# Editing a minibinder against coenzyme PQQ synthesis protein D

The target was coenzyme PQQ synthesis protein D from Aliiglaciecola, or possibly one domain of it. Its binding site lay across several strands and their connecting loops, with a helix alongside. All structures and binding outcomes here are computed predictions, with no measured affinities behind them.

Target sequence: MLDSNIKFKLSDNALFQKVVDETVILDSVTGQYYTLDPIGTEMVEALNAGKTVSQVVALIEQDYDANAENIQADLTELIDKMTGKGLLVEDV

Starting binder, 65 residues: MSKEEEIEEIKKTIRNMIDALEKSGKNKELIEFLKELLRMIEENEEELSAEEAKYYLLSKNSIRL

The binder had three helices and a short tail. Each round was compared with the baseline, the best design up to that point.

## Round 1: L48M

Binder L48 sat in a loop and had no stable contact with the target. With methionine there, the design was predicted to bind more tightly, and it became the baseline. M48 did not reach the target either. Binder S24 gained a hydrogen bond to the backbone of target S28, but any link to this distant change would be indirect.

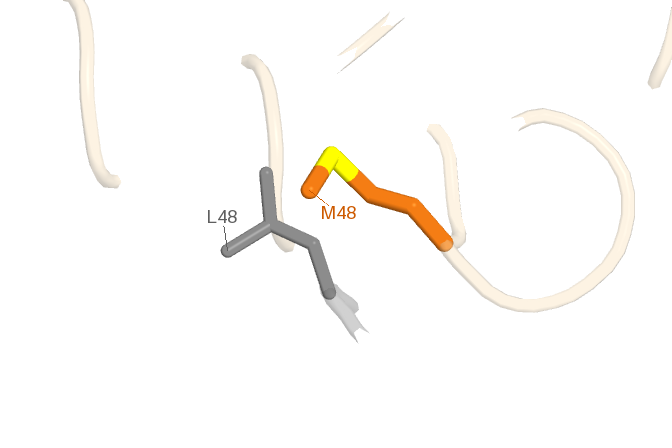
L48M, with no target residue near enough to draw; close-ups show the old side chain in gray, the new in orange and target residues in blue. Here and below, any dashes link polar atoms that lie close in one sampled model; a bond that most other predictions lack is treated as absent in the text.

## Round 2: E6W

Binder E6, early in helix 1, rested against target V20. Computed binding went down sharply, and the change was dropped. Tryptophan still met V20, but binder L21, S24 and N27 lost contacts with target S28 and V29. The bulky ring may have nudged the helix, loosening its far end.

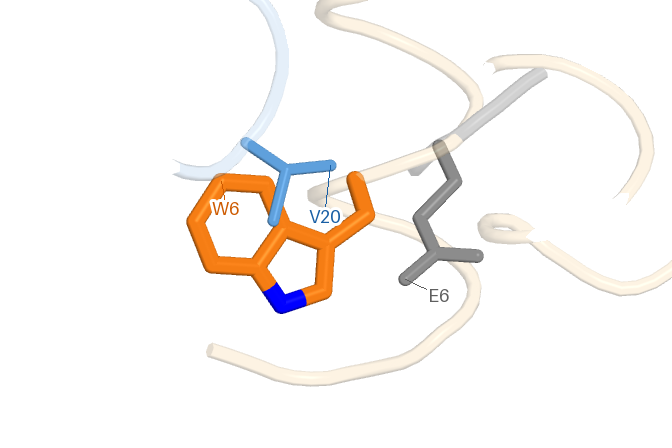
E6W beside target V20.

## Round 3: T13H

Binder T13, in the middle of helix 1, lay against target Q17 and V19. Histidine was predicted to weaken binding and was not kept. It hydrogen-bonded to Q17 and the backbone of target K18, but left V19, and contacts around target S28 to G31 rearranged. The new bonds apparently did not repay the disturbed fit.

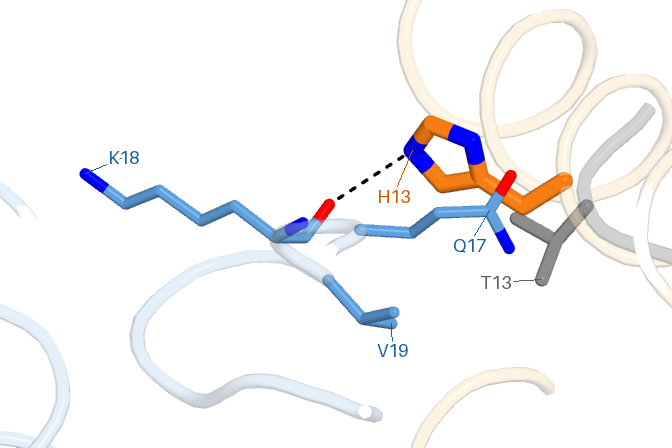
T13H with target Q17, K18 and V19.

## Round 4: N27S

Binder N27, in the loop after helix 1, hydrogen-bonded to the backbone of target S28 and V29. The serine variant was predicted to bind more weakly, so the baseline stood. S27 bonded to the backbone of target T30 instead, while binder L21 lost target S28 and binder L30 lost target G31. Serine was probably too short to reproduce the amide's hold.

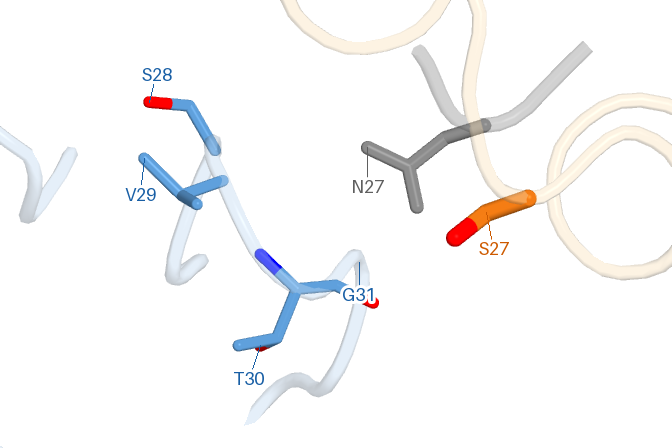
N27S with target S28, V29, T30 and G31.

## Round 5: L65N

The binder's last residue, L65, nestled among target Y34, L36, M82 and K85 and shared a backbone hydrogen bond with target T35. Computed binding fell steeply with asparagine, which was discarded. The binder shifted position, and N65 only grazed target D37. A polar amide likely could not replace leucine in this largely hydrophobic pocket.

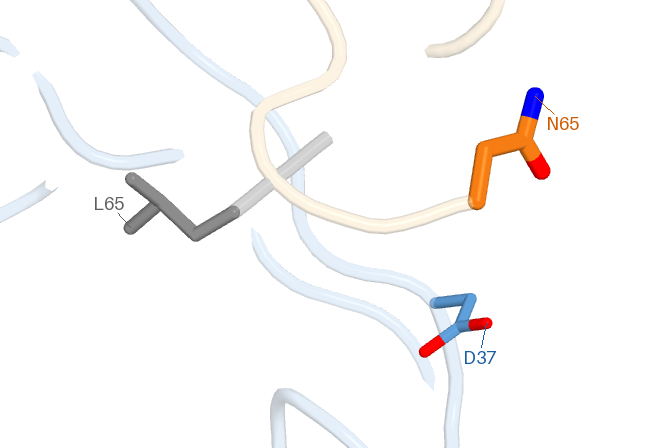
L65N near target D37, with the old binder laid onto the new pose.

## Round 6: E6R + M17K

In helix 1, binder E6 touched target V20, and binder M17 lay on target L26 and Y33. The pair was predicted to weaken binding greatly and was rejected. No reliable placement on the target emerged. Putting a charge against the leucine and aromatic ring was a plausible cause, though the two changes could not be separated.

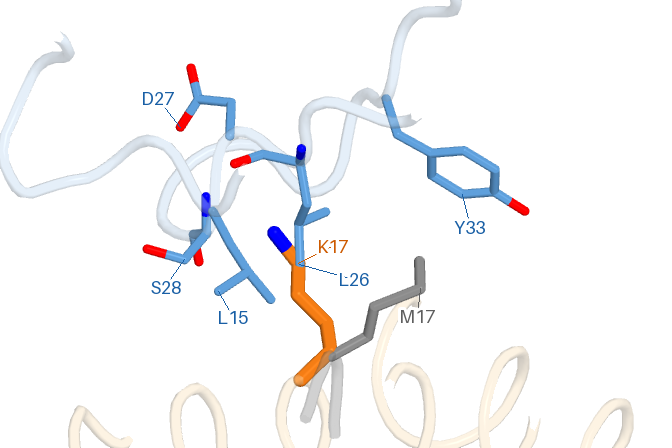
M17K with target L15, L26, D27, S28 and Y33, the variant laid onto the earlier design's pose.

## Round 7: L57T

Binder L57, in helix 3, leaned on target Y33 and hydrogen-bonded to it through the backbone. With threonine, the design was predicted to bind far more weakly, and leucine stayed. The variant could not be placed with confidence. Shorter, more polar and less suited to helices, threonine may have covered the tyrosine ring poorly.

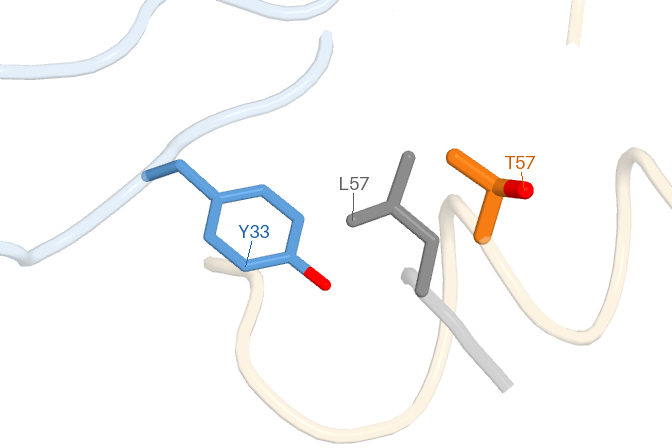
L57T beside target Y33.

## Round 8: I10Y + L30F

Binder I10, in helix 1, touched target V19, while binder L30, in helix 2, met target G31 and Y33. Computed binding went down by a wide margin, and neither change was kept. The modelled arrangement was too uncertain to read contacts from. Either aromatic ring might have crowded a space fitted to a smaller aliphatic side chain.

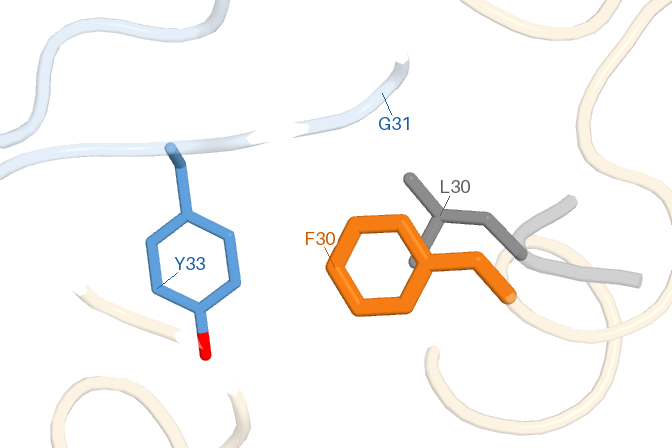
L30F with target G31 and Y33.

## Round 9: E9K + L65F

Binder E9, in helix 1, hydrogen-bonded to the backbone of target V20, and binder L65 occupied the pocket beside target Y34. This combination was predicted to bind more weakly and was set aside. F65 kept leucine's contacts and also reached target L78, K81 and L87. However, K9 had no lasting contact, and the binder's hold on target S28 and V29 loosened. The lost E9 bond, the larger ring or both could have been responsible.

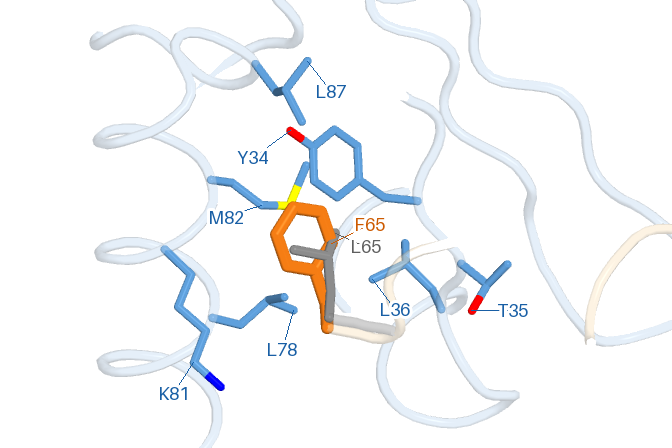
L65F with target Y34, T35, L36, L78, K81, M82 and L87.

## Round 10: E6K

This round returned to binder E6, which lay against target V20. Lysine was predicted to strengthen binding and joined L48M in the baseline. K6 touched the same valine, so contacts alone did not explain the gain. Its slender chain may have fitted where tryptophan's ring did not, with a positive charge suited to the nearby target D21 and E22, although no salt bridge from K6 appeared.

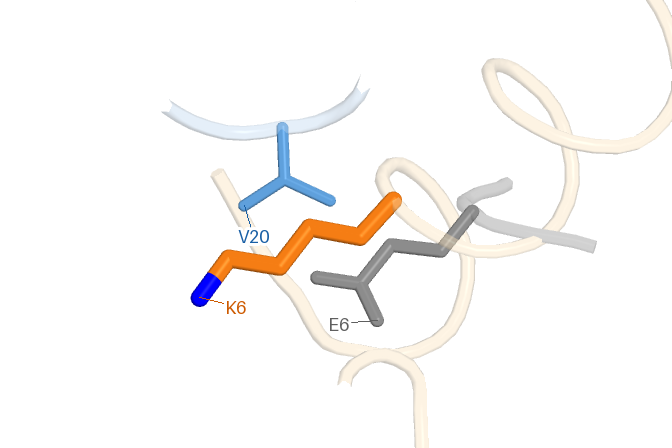
E6K beside target V20.

## Round 11: S24K + R64P

Binder S24, late in helix 1, hydrogen-bonded to the backbone of target S28, and binder R64, in the tail, formed a salt bridge with target E22. Computed binding went up, and both changes entered the baseline. K24 hydrogen-bonded to target N13 and lay along target S28 and V29. P64 gave up the salt bridge and only brushed target T35. Lysine's reach could have helped, as could a tail stiffened by proline, but their shares were unknown.

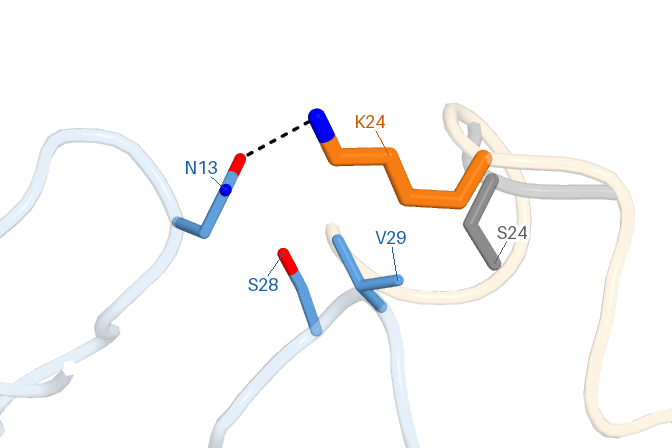
S24K with target N13, S28 and V29.

## Round 12: T13V

Valine replaced binder T13, which sat against target Q17 and V19. The design was predicted to bind more weakly, so threonine remained. V13 kept both neighbors and made a backbone hydrogen bond to Q17, but binder I10 lost target V20, binder K24 lost target V29, and binder K54 lost its salt bridge to target D21. Together with histidine, this suggested a preference for threonine's combination of small size and polarity.

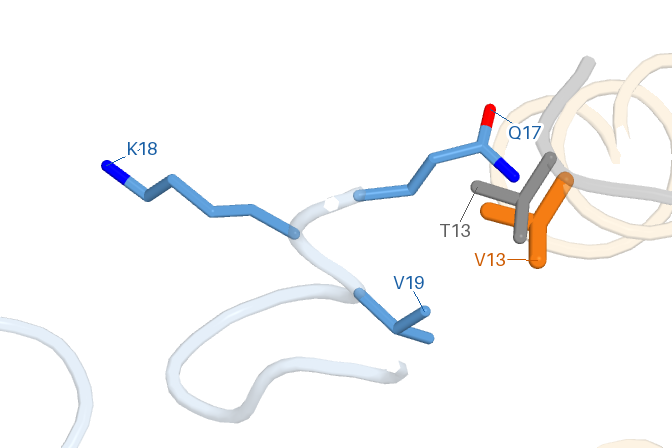
T13V with target Q17, K18 and V19.

## Round 13: S59K

Binder S59, in helix 3, made no consistent contact with the target. Computed binding was essentially unchanged with lysine, and the baseline kept serine. K59 also stayed clear of the target, which probably explained why the added length and charge mattered so little.

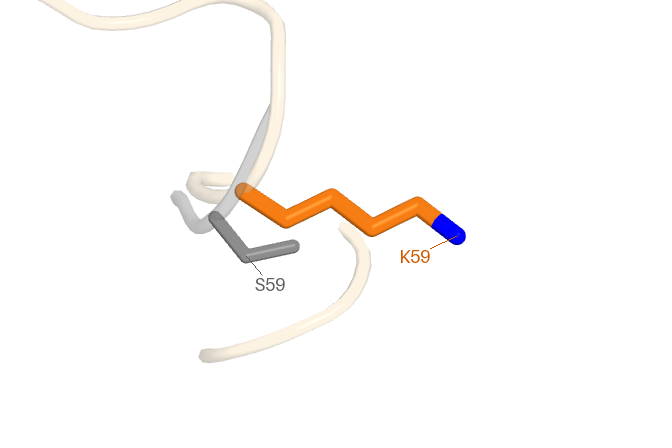
S59K, with no target residue near enough to draw.

## Round 14: A20V

Binder A20, in helix 1, lightly touched target L15, L26 and S28. The change was predicted to weaken binding and was not carried forward. Valine pressed more fully against those residues, but binder K24 lost target V29. The branched side chain may have propped the helix away from the target, and valine also favors helices less than alanine does.

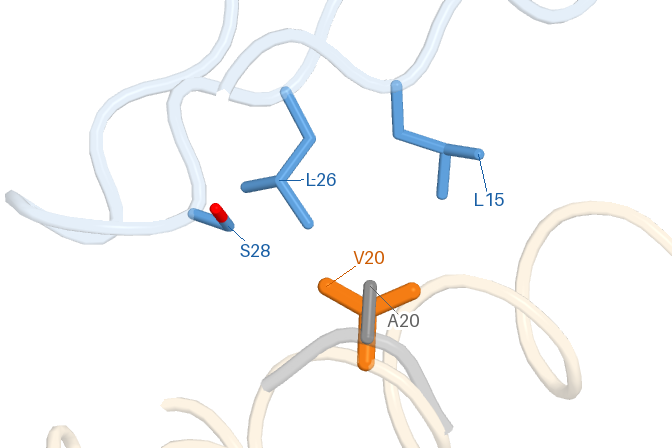
A20V with target L15, L26 and S28.

## Round 15: N27S

Serine was tried again at binder N27, which in this baseline hydrogen-bonded to the backbone of target V29. Computed binding dropped a long way, and asparagine was retained. S27 merely skimmed target T30 and G31, and binder K24 came off V29. As in round 4, the shorter side chain seemed unable to secure this loop.

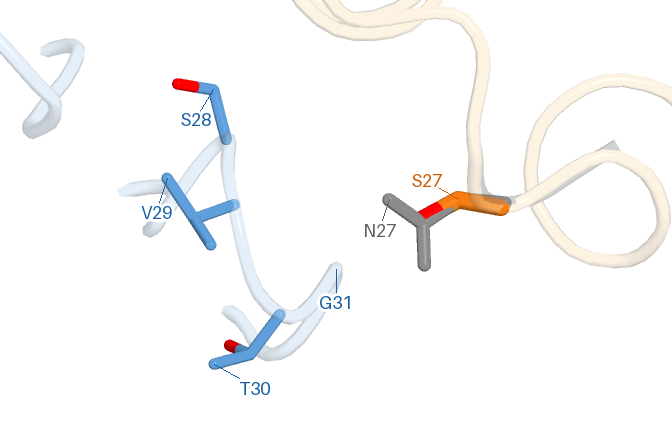
N27S with target S28, V29, T30 and G31.

## Round 16: N27F + K54Q

Binder N27 bonded to the backbone of target V29, and binder K54, in helix 3, formed salt bridges with target D21 and E22. The variant was predicted to bind much more weakly and was abandoned. F27 lay on target V29, T30 and G31 without the hydrogen bond, while Q54 only hydrogen-bonded to E22. Binder K24 also lost its bond to target N13. Either change could have been costly, since each removed a specific polar interaction.

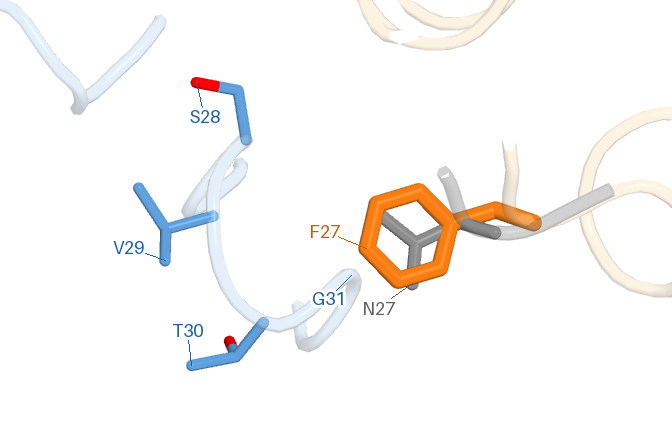
N27F with target S28, V29, T30 and G31.

## Round 17: K6D

Binder K6 rested on target V20. Aspartate sent computed binding down, so lysine stayed. D6 still touched V20, and binder I10 picked up target V19. Lysine had now outperformed both acidic residues, consistent with a preference for positive charge near target D21 and E22.

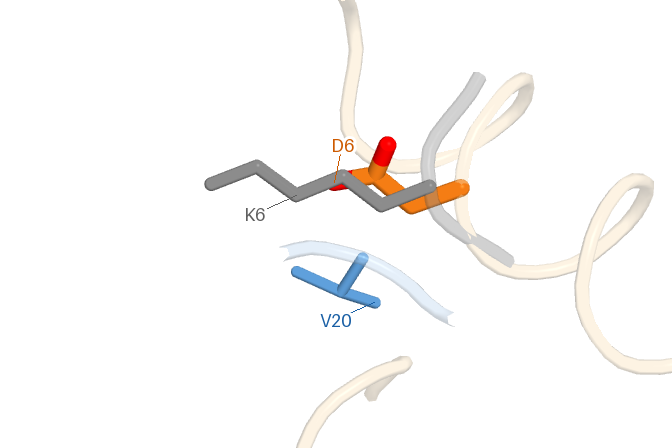
K6D beside target V20.

## Round 18: L21F

Binder L21, in helix 1, fitted against target L26 and S28. Phenylalanine was predicted to weaken binding severely and was not adopted. No dependable model of the complex resulted. The rigid ring was perhaps too large for this spot, echoing the result of enlarging neighboring binder A20.

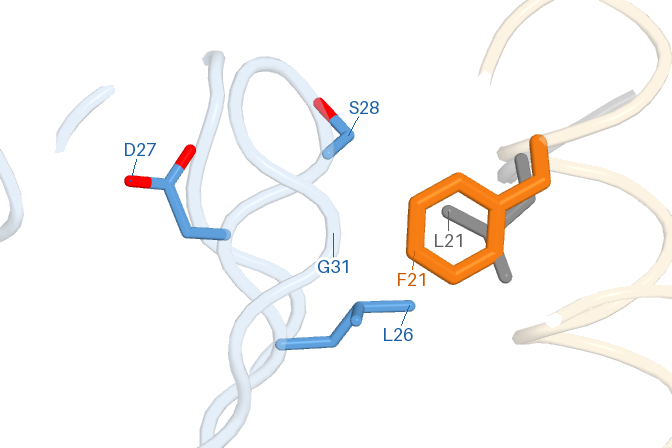
L21F with target L26, D27, S28 and G31.

## Round 19: K24M

Binder K24 hydrogen-bonded to target N13 and ran alongside target S28 and V29. With methionine, the design was predicted to bind far more weakly, and the baseline held. M24 kept only a glancing contact with S28. Methionine is similarly long but lacks the charged amine, so lysine's tip likely mattered. This supported K24 without settling what P64 had contributed.

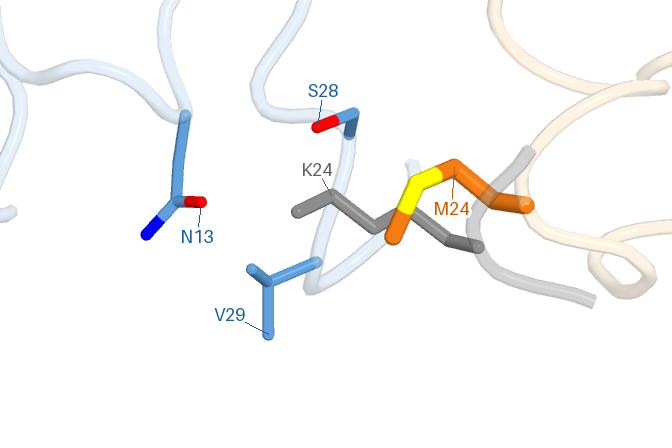
K24M with target N13, S28 and V29.

## The final design

The best design was the baseline from round 11, carrying E6K + S24K + L48M + R64P. It was predicted to bind far more tightly than the start, with a confidently modelled interface.

Final sequence: MSKEEKIEEIKKTIRNMIDALEKKGKNKELIEFLKELLRMIEENEEEMSAEEAKYYLLSKNSIPL

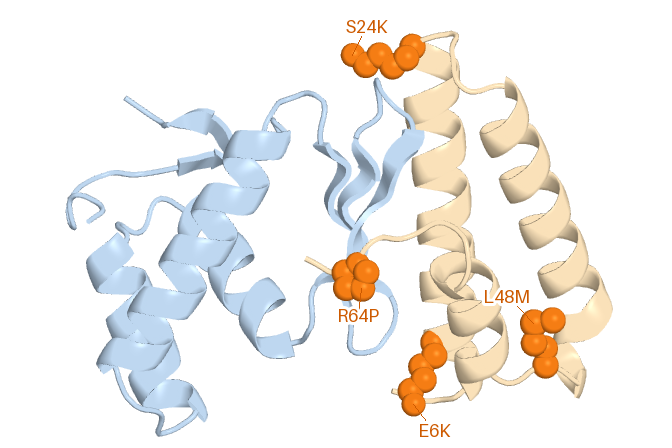
The final complex, with the target in pale blue, the binder in pale orange and side chains that differ from the start as orange spheres.

## What this target wants

The predictions favored a closely fitted aliphatic face over target L15, L26 and Y33, supplied by binder M17, L21, L30 and L57, with a small alanine at binder position 20. In the tail, backbone bonds from binder I63 and L65 paired with the target strand at Y33 and T35. Leucine at binder position 65 suited the pocket formed by target Y34, L36, M82 and K85.

Around that core, they favored binder K6 near the target's acidic D21 and E22, T13 against target Q17 and V19, K24 reaching target N13, and N27 bonding to the backbone of target V29. Binder E9 and K54 also made polar contacts, though each was changed only as part of a pair.

The predictions argued against extra bulk along helix 1, polar replacements for binder L57 or L65, and removing the polar ends of binder K24 or N27. Added contact at one position often came with losses elsewhere, so the fit of the whole interface was the better guide.